Q: What surface of the target does this minibinder cover?

A: The target is a peptidase M23 domain-containing protein from Streptomycetaceae. The binder lies across a set of its strands and the neighbouring loops, where hydrophobic patches sit among positively charged side chains. All structures and binding effects here are computed, not measured, and may be mistaken.

Q: The target sequence is: MNTTTLLLALALCWPLGPPAPDIVRPWQPPTGPYAPGHRGIDLAAPEGTTVHAPADGTVTFAGPVGGRGVLTLTLPHTGTPPLRTTFSPVTPLTRTGDHVRAGTPLARVAPGTHCPETCLHWGLLRGKQYLDPLLLLHRAPSRLLPLLS

The starting binder is: NNLSKEDRKFVKFLADHLRNNGLDDLAKRLEREAGRSDEEMEELFKEIAEKIKGNKPALEAKAEHIADEFQFSSRLAAMMYKMIDAVTDELQ

Structure prediction before any mutation:
Amino acid sequence: MNTTTLLLALALCWPLGPPAPDIVRPWQPPTGPYAPGHRGIDLAAPEGTTVHAPADGTVTFAGPVGGRGVLTLTLPHTGTPPLRTTFSPVTPLTRTGDHVRAGTPLARVAPGTHCPETCLHWGLLRGKQYLDPLLLLHRAPSRLLPLLS
Amino acid sequence: NNLSKEDRKFVKFLADHLRNNGLDDLAKRLEREAGRSDEEMEELFKEIAEKIKGNKPALEAKAEHIADEFQFSSRLAAMMYKMIDAVTDELQ
Repeated sequence: MNTTTLLLALALCWPLGPPAPDIVRPWQPPTGPYAPGHRGIDLAAPEGTTVHAPADGTVTFAGPVGGRGVLTLTLPHTGTPPLRTTFSPVTPLTRTGDHVRAGTPLARVAPGTHCPETCLHWGLLRGKQYLDPLLLLHRAPSRLLPLLS
Repeated sequence: NNLSKEDRKFVKFLADHLRNNGLDDLAKRLEREAGRSDEEMEELFKEIAEKIKGNKPALEAKAEHIADEFQFSSRLAAMMYKMIDAVTDELQ
């Protein structure tokens, strides 16, 4: 595997930036499936900031939930079930069913966050299990994101 | 009544959602019945989950939004999440 192929297989970047965003609320895994915690990370972001796809995927949901826009990107070739990464609150620039590559503008950060300042909540799931979204930035490709070769 | 601040916030969120989806009678029931026993609230939330059903990705997004917004510090949010989760499992 050459360096270019590995970088393309990782094809992963922060959904905000450059520069890399400040994390205003870190991942705090709950002690059980219904226990309190923080099921993602909150990234500092002004309203209107463009959210980019952190990996190739399919937008499997884009629309309002409770008056706030939510977007889910399903990442093919990431195991069974495939990983899903989520973004809220956003105004989608994409629609359910869209196929996107890493770096594609997905949405813009919208107001009405649970943060004191405007922020983006970024989540990662496999099935019903919440995972640390930073895994998309730092994981080995062979363990979490299968190589397409 | 005896609802926590987080539960009152969740009840308002869910009632607004129901009204925006043409389910005003359920929204009124929710507002009237919030604070009843866990068994009664689970039954109401199961009915709500069945009425707001969509395809699996839409239901997953709703459950995930509840989890993300309320962080399960609201007991009622956790109950609603469970009921959406149960309905989502039935779609398989």

Binder T88, in helix 5, has no steady target contact. Would T88->L be a predicted gain or loss for binding?

A: A large gain, and this mutant becomes the template, the design that further replacements build on. L88 has no steady contact either. Elsewhere, binder Q71 gains a backbone hydrogen bond with target G37, and binder E60 loses its packing against target R84 but keeps their salt bridge. Leucine suits a helix better than threonine, so it may steady the fold.

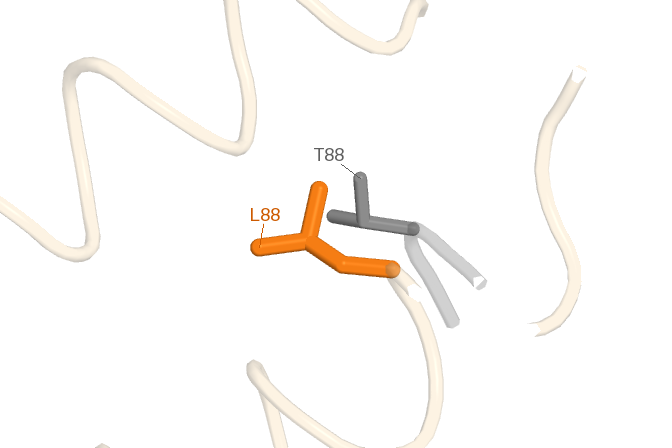
T88->L, with the old side chain gray and the new one orange; target residues, blue in close-ups, are too distant to appear. The close-ups each come from a single predicted structure, whose polar contacts are dashed; a bond that most other predictions lack is treated as absent in the text.

Q: Binder D68, in helix 4, hydrogen-bonds to target S88 and H121, near the like-charged D42. Binder F72, in a loop, rests on target Y34, A35 and R39, and binder K82, in helix 5, also meets Y34. How do D68->Y, F72->Y and K82->L look for binding?

A: Poor; predicted binding deteriorates sharply. No reliable bound arrangement emerges. Tyrosine may be too bulky for the polar site at 68, though no single replacement can be blamed.

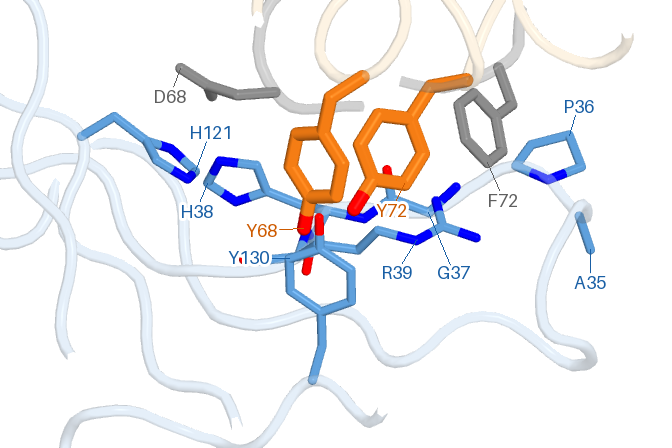
D68->Y and F72->Y laid onto the template's pose, near target R39, H121 and Y130.

Q: Is it true that E60->Y, at the helix 4 salt bridge to target R84, would leave binding unaffected?

A: No, predicted binding would drop steeply. The mutant cannot be placed with confidence, but the likely cost is the charge pairing with arginine, which neutral tyrosine cannot supply.

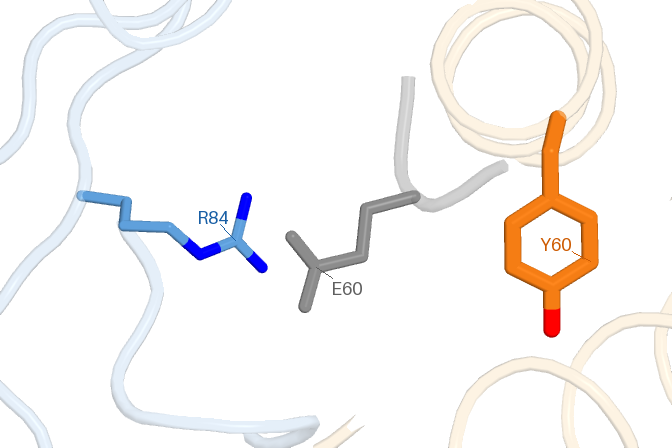
E60->Y overlaid on the template's pose, beside target R84.

Q: Binder N20, in helix 1, has no steady partner, while the loop residue Q71 hydrogen-bonds to target R25 and G37. Would N20->E with Q71->N be a gain or a loss?

A: A predicted gain, and both enter the template. E20 packs against target P64 and G66 and hydrogen-bonds to the backbone of G66 and G67. N71 meets target P36 and bonds to the G37 backbone. Binder F13 and H17 also gain contact with target V65. Better anchoring of helix 1 may be the reason, but neither replacement is seen alone.

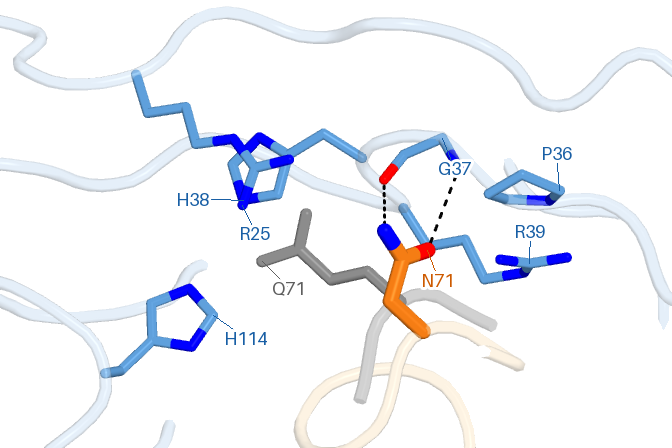
Q71->N among target R25, P36, G37 and R39.

Q: Binder H17 touches target V65 and G66, bonding to the latter's backbone. In helix 4, A58 touches target F61, and H65 touches target V65, R68 and V70. How do H17->F, A58->L and H65->S look?

A: Promising: predicted binding improves, and the template takes all three. F17 keeps only target V65, L58 lies against target F61, and S65 just grazes target V65 and V70. Binder P57 shifts from target T60 to F61, and binder E64 reaches target Y130. Fuller hydrophobic cover of F61 and V65 may explain it, though the credit belongs to the set.

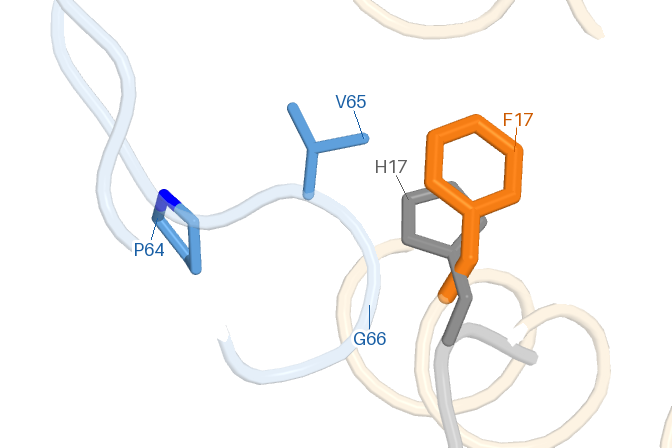
H17->F beside target P64, V65 and G66.

Q: Binder N71 holds target P36 and G37, and F72 lies on target Y34 and R39. Is it true that N71->M with F72->G would leave binding unaffected?

A: No, binding is expected to drop. M71 moves onto Y34 and R39 without the G37 hydrogen bond, and G72 only brushes P36. Methionine probably cannot make up for both the ring and the bond.

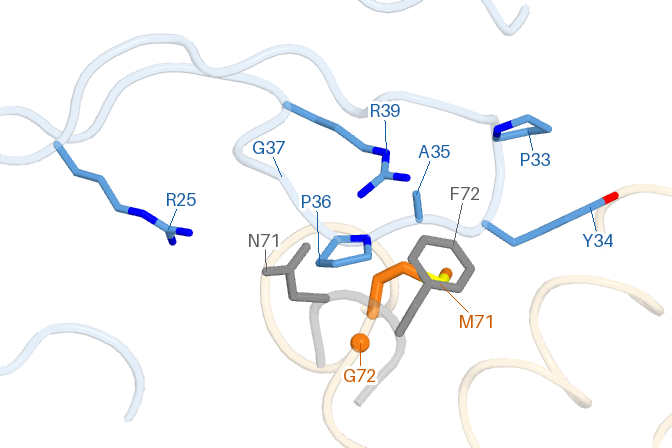
N71->M and F72->G near target Y34, P36, G37 and R39.

Q: Binder P57 and L58 both sit against target F61. Would P57->D with L58->D be a gain or a loss?

A: A large predicted loss. D58 still meets F61, D57 hardly reaches target T60 and F61, and helix 1 loses some packing. Pressing a carboxylate against a nonpolar ring probably strips away its water for little return.

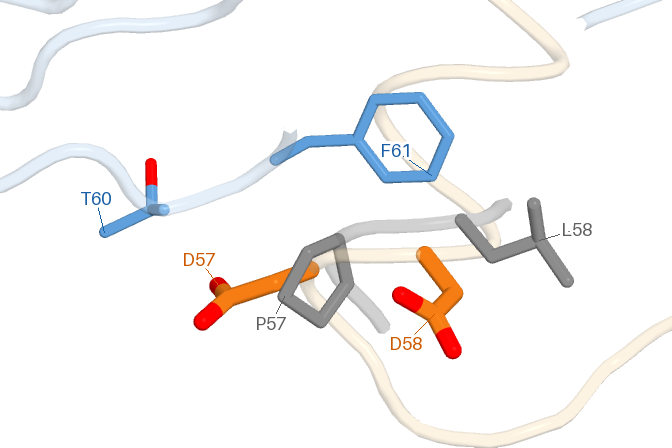
P57->D and L58->D beside target T60 and F61.

Q: Binder E69, in helix 4, forms a salt bridge with target R68. F72 covers target Y34 and R39, and binder Y81, in helix 5, also touches Y34. How do E69->Q, F72->G and Y81->K look?

A: Poor; modelled binding deteriorates greatly. Q69 touches R68 without the salt bridge, G72 scarcely reaches Y34, and K81 lies against it. Binder D85 also loses its salt bridge to target K128. Lost charge pairs and lost aromatic packing may add up.

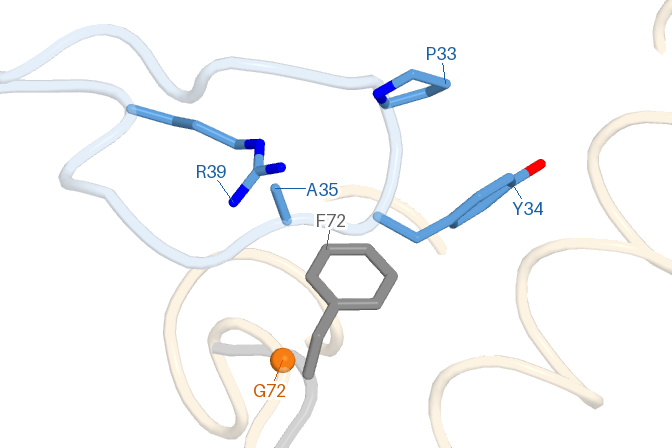
F72->G near target P33, Y34, A35 and R39.

Q: Binder M83, in helix 5, makes no lasting target contact. Is it true that M83->V would leave binding unaffected?

A: Yes, essentially unaffected in the prediction. V83 also stays clear of the target, which probably explains it. The template keeps methionine.

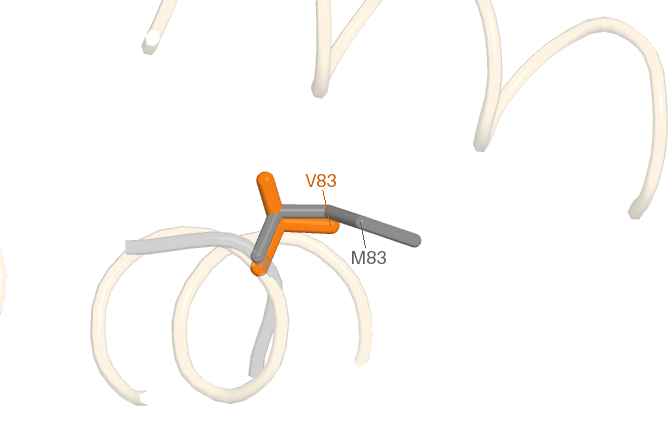
M83->V, with no target residue near enough to draw.

Q: Binder R36, in a loop, has no steady contact, while N71 engages target P36 and G37. Would R36->K with N71->D be a gain or a loss?

A: Neither one, by prediction, so the template stands. K36 remains out of contact. D71 keeps the asparagine's interactions and adds a salt bridge to target R39. The contacts do not explain why that brings no net benefit.

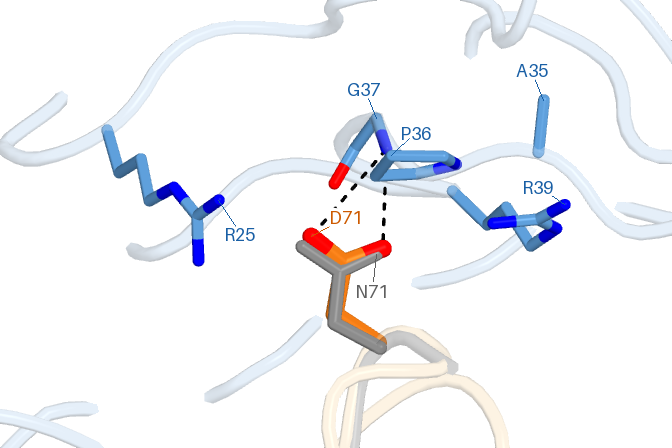
N71->D near target P36, G37 and R39.

Q: Binder S65 grazes target V65 and V70, E69 pairs with target R68, and N71 meets target P36 and G37. How do S65->M, E69->I and N71->Y look?

A: Poor; predicted binding falls steeply, with no dependable bound structure. Removing a charge pair while enlarging two side chains may spoil the fit, but these effects cannot be separated.

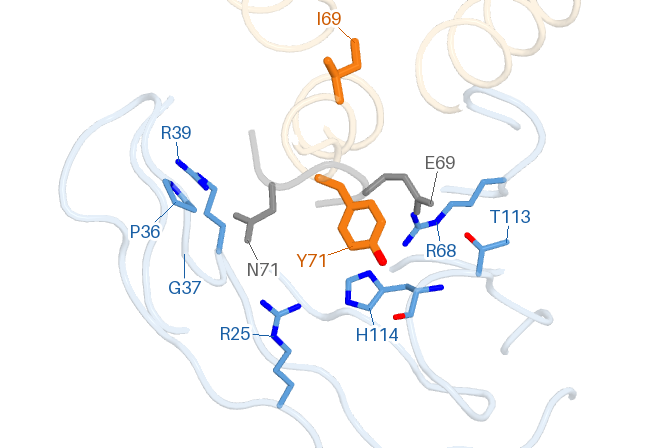
N71->Y and E69->I laid onto the template's pose, near target P36, G37 and R68.

Q: Binder F72 rests on target Y34 and R39, and L88 now just brushes target K128. Is it true that F72->A with L88->M would leave binding unaffected?

A: No, computed binding would drop. M88 packs against K128, but A72 makes only glancing contact with target P36. The missing ring is the likely cost, in line with the mutants carrying glycine there.

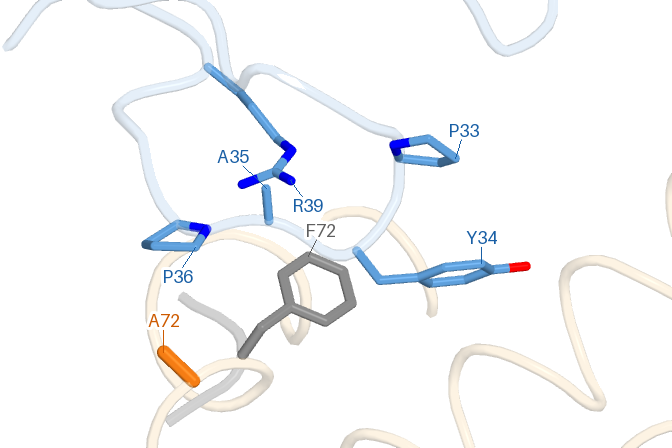
F72->A near target Y34, P36 and R39.

Q: Binder L58 lies against target F61. Would L58->F be a gain or a loss?

A: A large loss in predicted binding. F58 still meets F61, but binder E20 loses target P64, and binder N71 shifts its packing from target P36 to G37. The larger, stiffer ring may nudge the whole binder out of its seat.

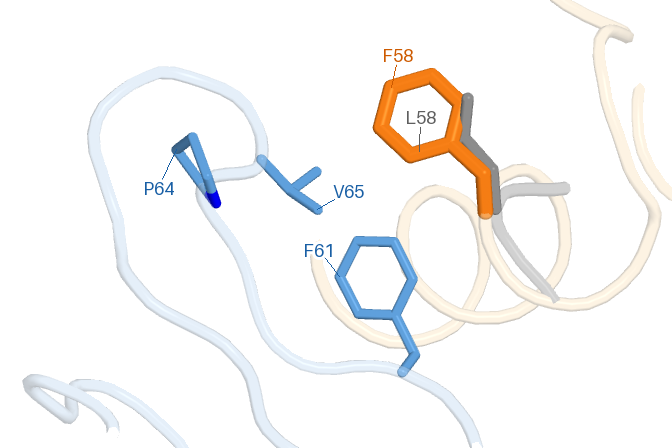
L58->F beside target F61, P64 and V65.

Q: Binder E20 grips the target loop around G66, L58 covers target F61, and N71 holds target P36 and G37. How do E20->F, L58->W and N71->L look?

A: Poor; binding is predicted to deteriorate severely, and the binder's placement is uncertain. The side chains of F20 and L71 cannot hydrogen-bond to the target backbone, and tryptophan may crowd position 58, as phenylalanine seems to.

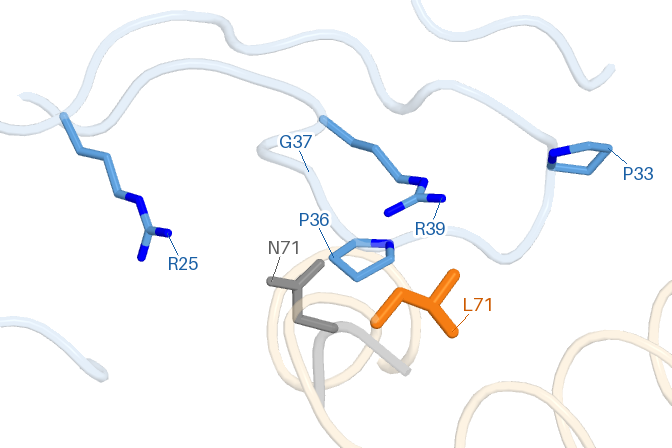
N71->L overlaid on the template's pose, near target P36, G37 and R39.

Q: Binder A61, in helix 4, touches target F61, and N71 bonds to target G37. Is it true that A61->D with N71->T would leave binding unaffected?

A: No, predicted binding would drop sharply, leaving no trustworthy pose. Aspartate may force a charge against the ring, and branched threonine may miss the hydrogen bond. Either or both could be responsible.

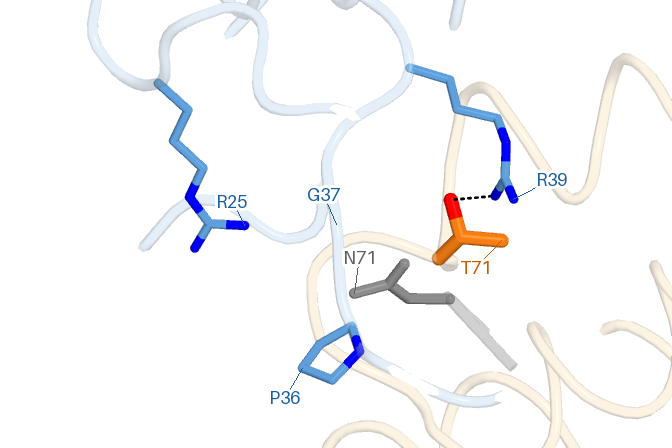
N71->T laid onto the template's pose, near target R25, P36, G37 and R39.

Q: Binder P57 leans on target F61. Would P57->E be a gain or a loss?

A: Neither one; predicted binding is about the same, and the template keeps proline. E57 contacts target T60 and F61. Since this position accepts an acid, the earlier double aspartate mutant may have suffered mainly at 58, although aspartate and glutamate need not behave alike.

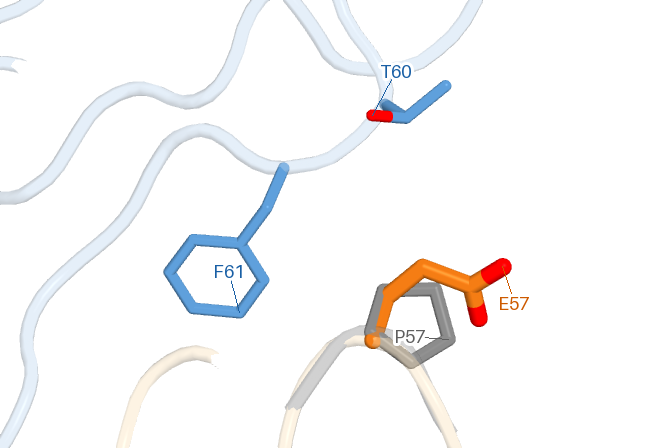
P57->E beside target T60 and F61.

Q: Which design comes out best overall?

A: The template carrying H17->F, N20->E, A58->L, H65->S, Q71->N and T88->L. Its predicted binding is far better than the starting binder's, and its interface is modelled with confidence.

Its sequence is: NNLSKEDRKFVKFLADFLRENGLDDLAKRLEREAGRSDEEMEELFKEIAEKIKGNKPLLEAKAESIADEFNFSSRLAAMMYKMIDAVLDELQ

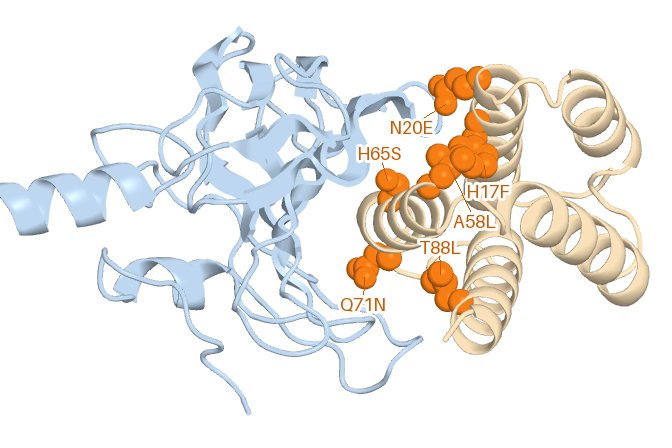
The whole final complex, with the target pale blue, the binder pale orange and the side chains that differ from the start as orange spheres.

Q: What does this target want from a binder?

A: The predictions favor closely fitted nonpolar side chains over target F61: leucine at binder position 58 and alanine at 61, with more freedom at 57. Binder F13 and F17 cover target V65, and the aromatic F72 and Y81 cover target Y34. Leucine is strongly favored over threonine at binder position 88, apparently for indirect reasons.

They also favor acids facing the target's positive charges: binder E60 and E64 at target R84, E69 at target R68, and D85 and D89 at target K128. The target's loop backbones take hydrogen bonds from binder E20 and from asparagine or aspartate at 71, while binder D68 bonds to target H121.

The clearest things to avoid, each seen alone, are tyrosine in place of the acid at 60 and phenylalanine at 58. Combined replacements also argue, less firmly, against an acid at 58 or 61, a nonpolar side chain at 71, and giving up the charge at 69 or the ring at 72.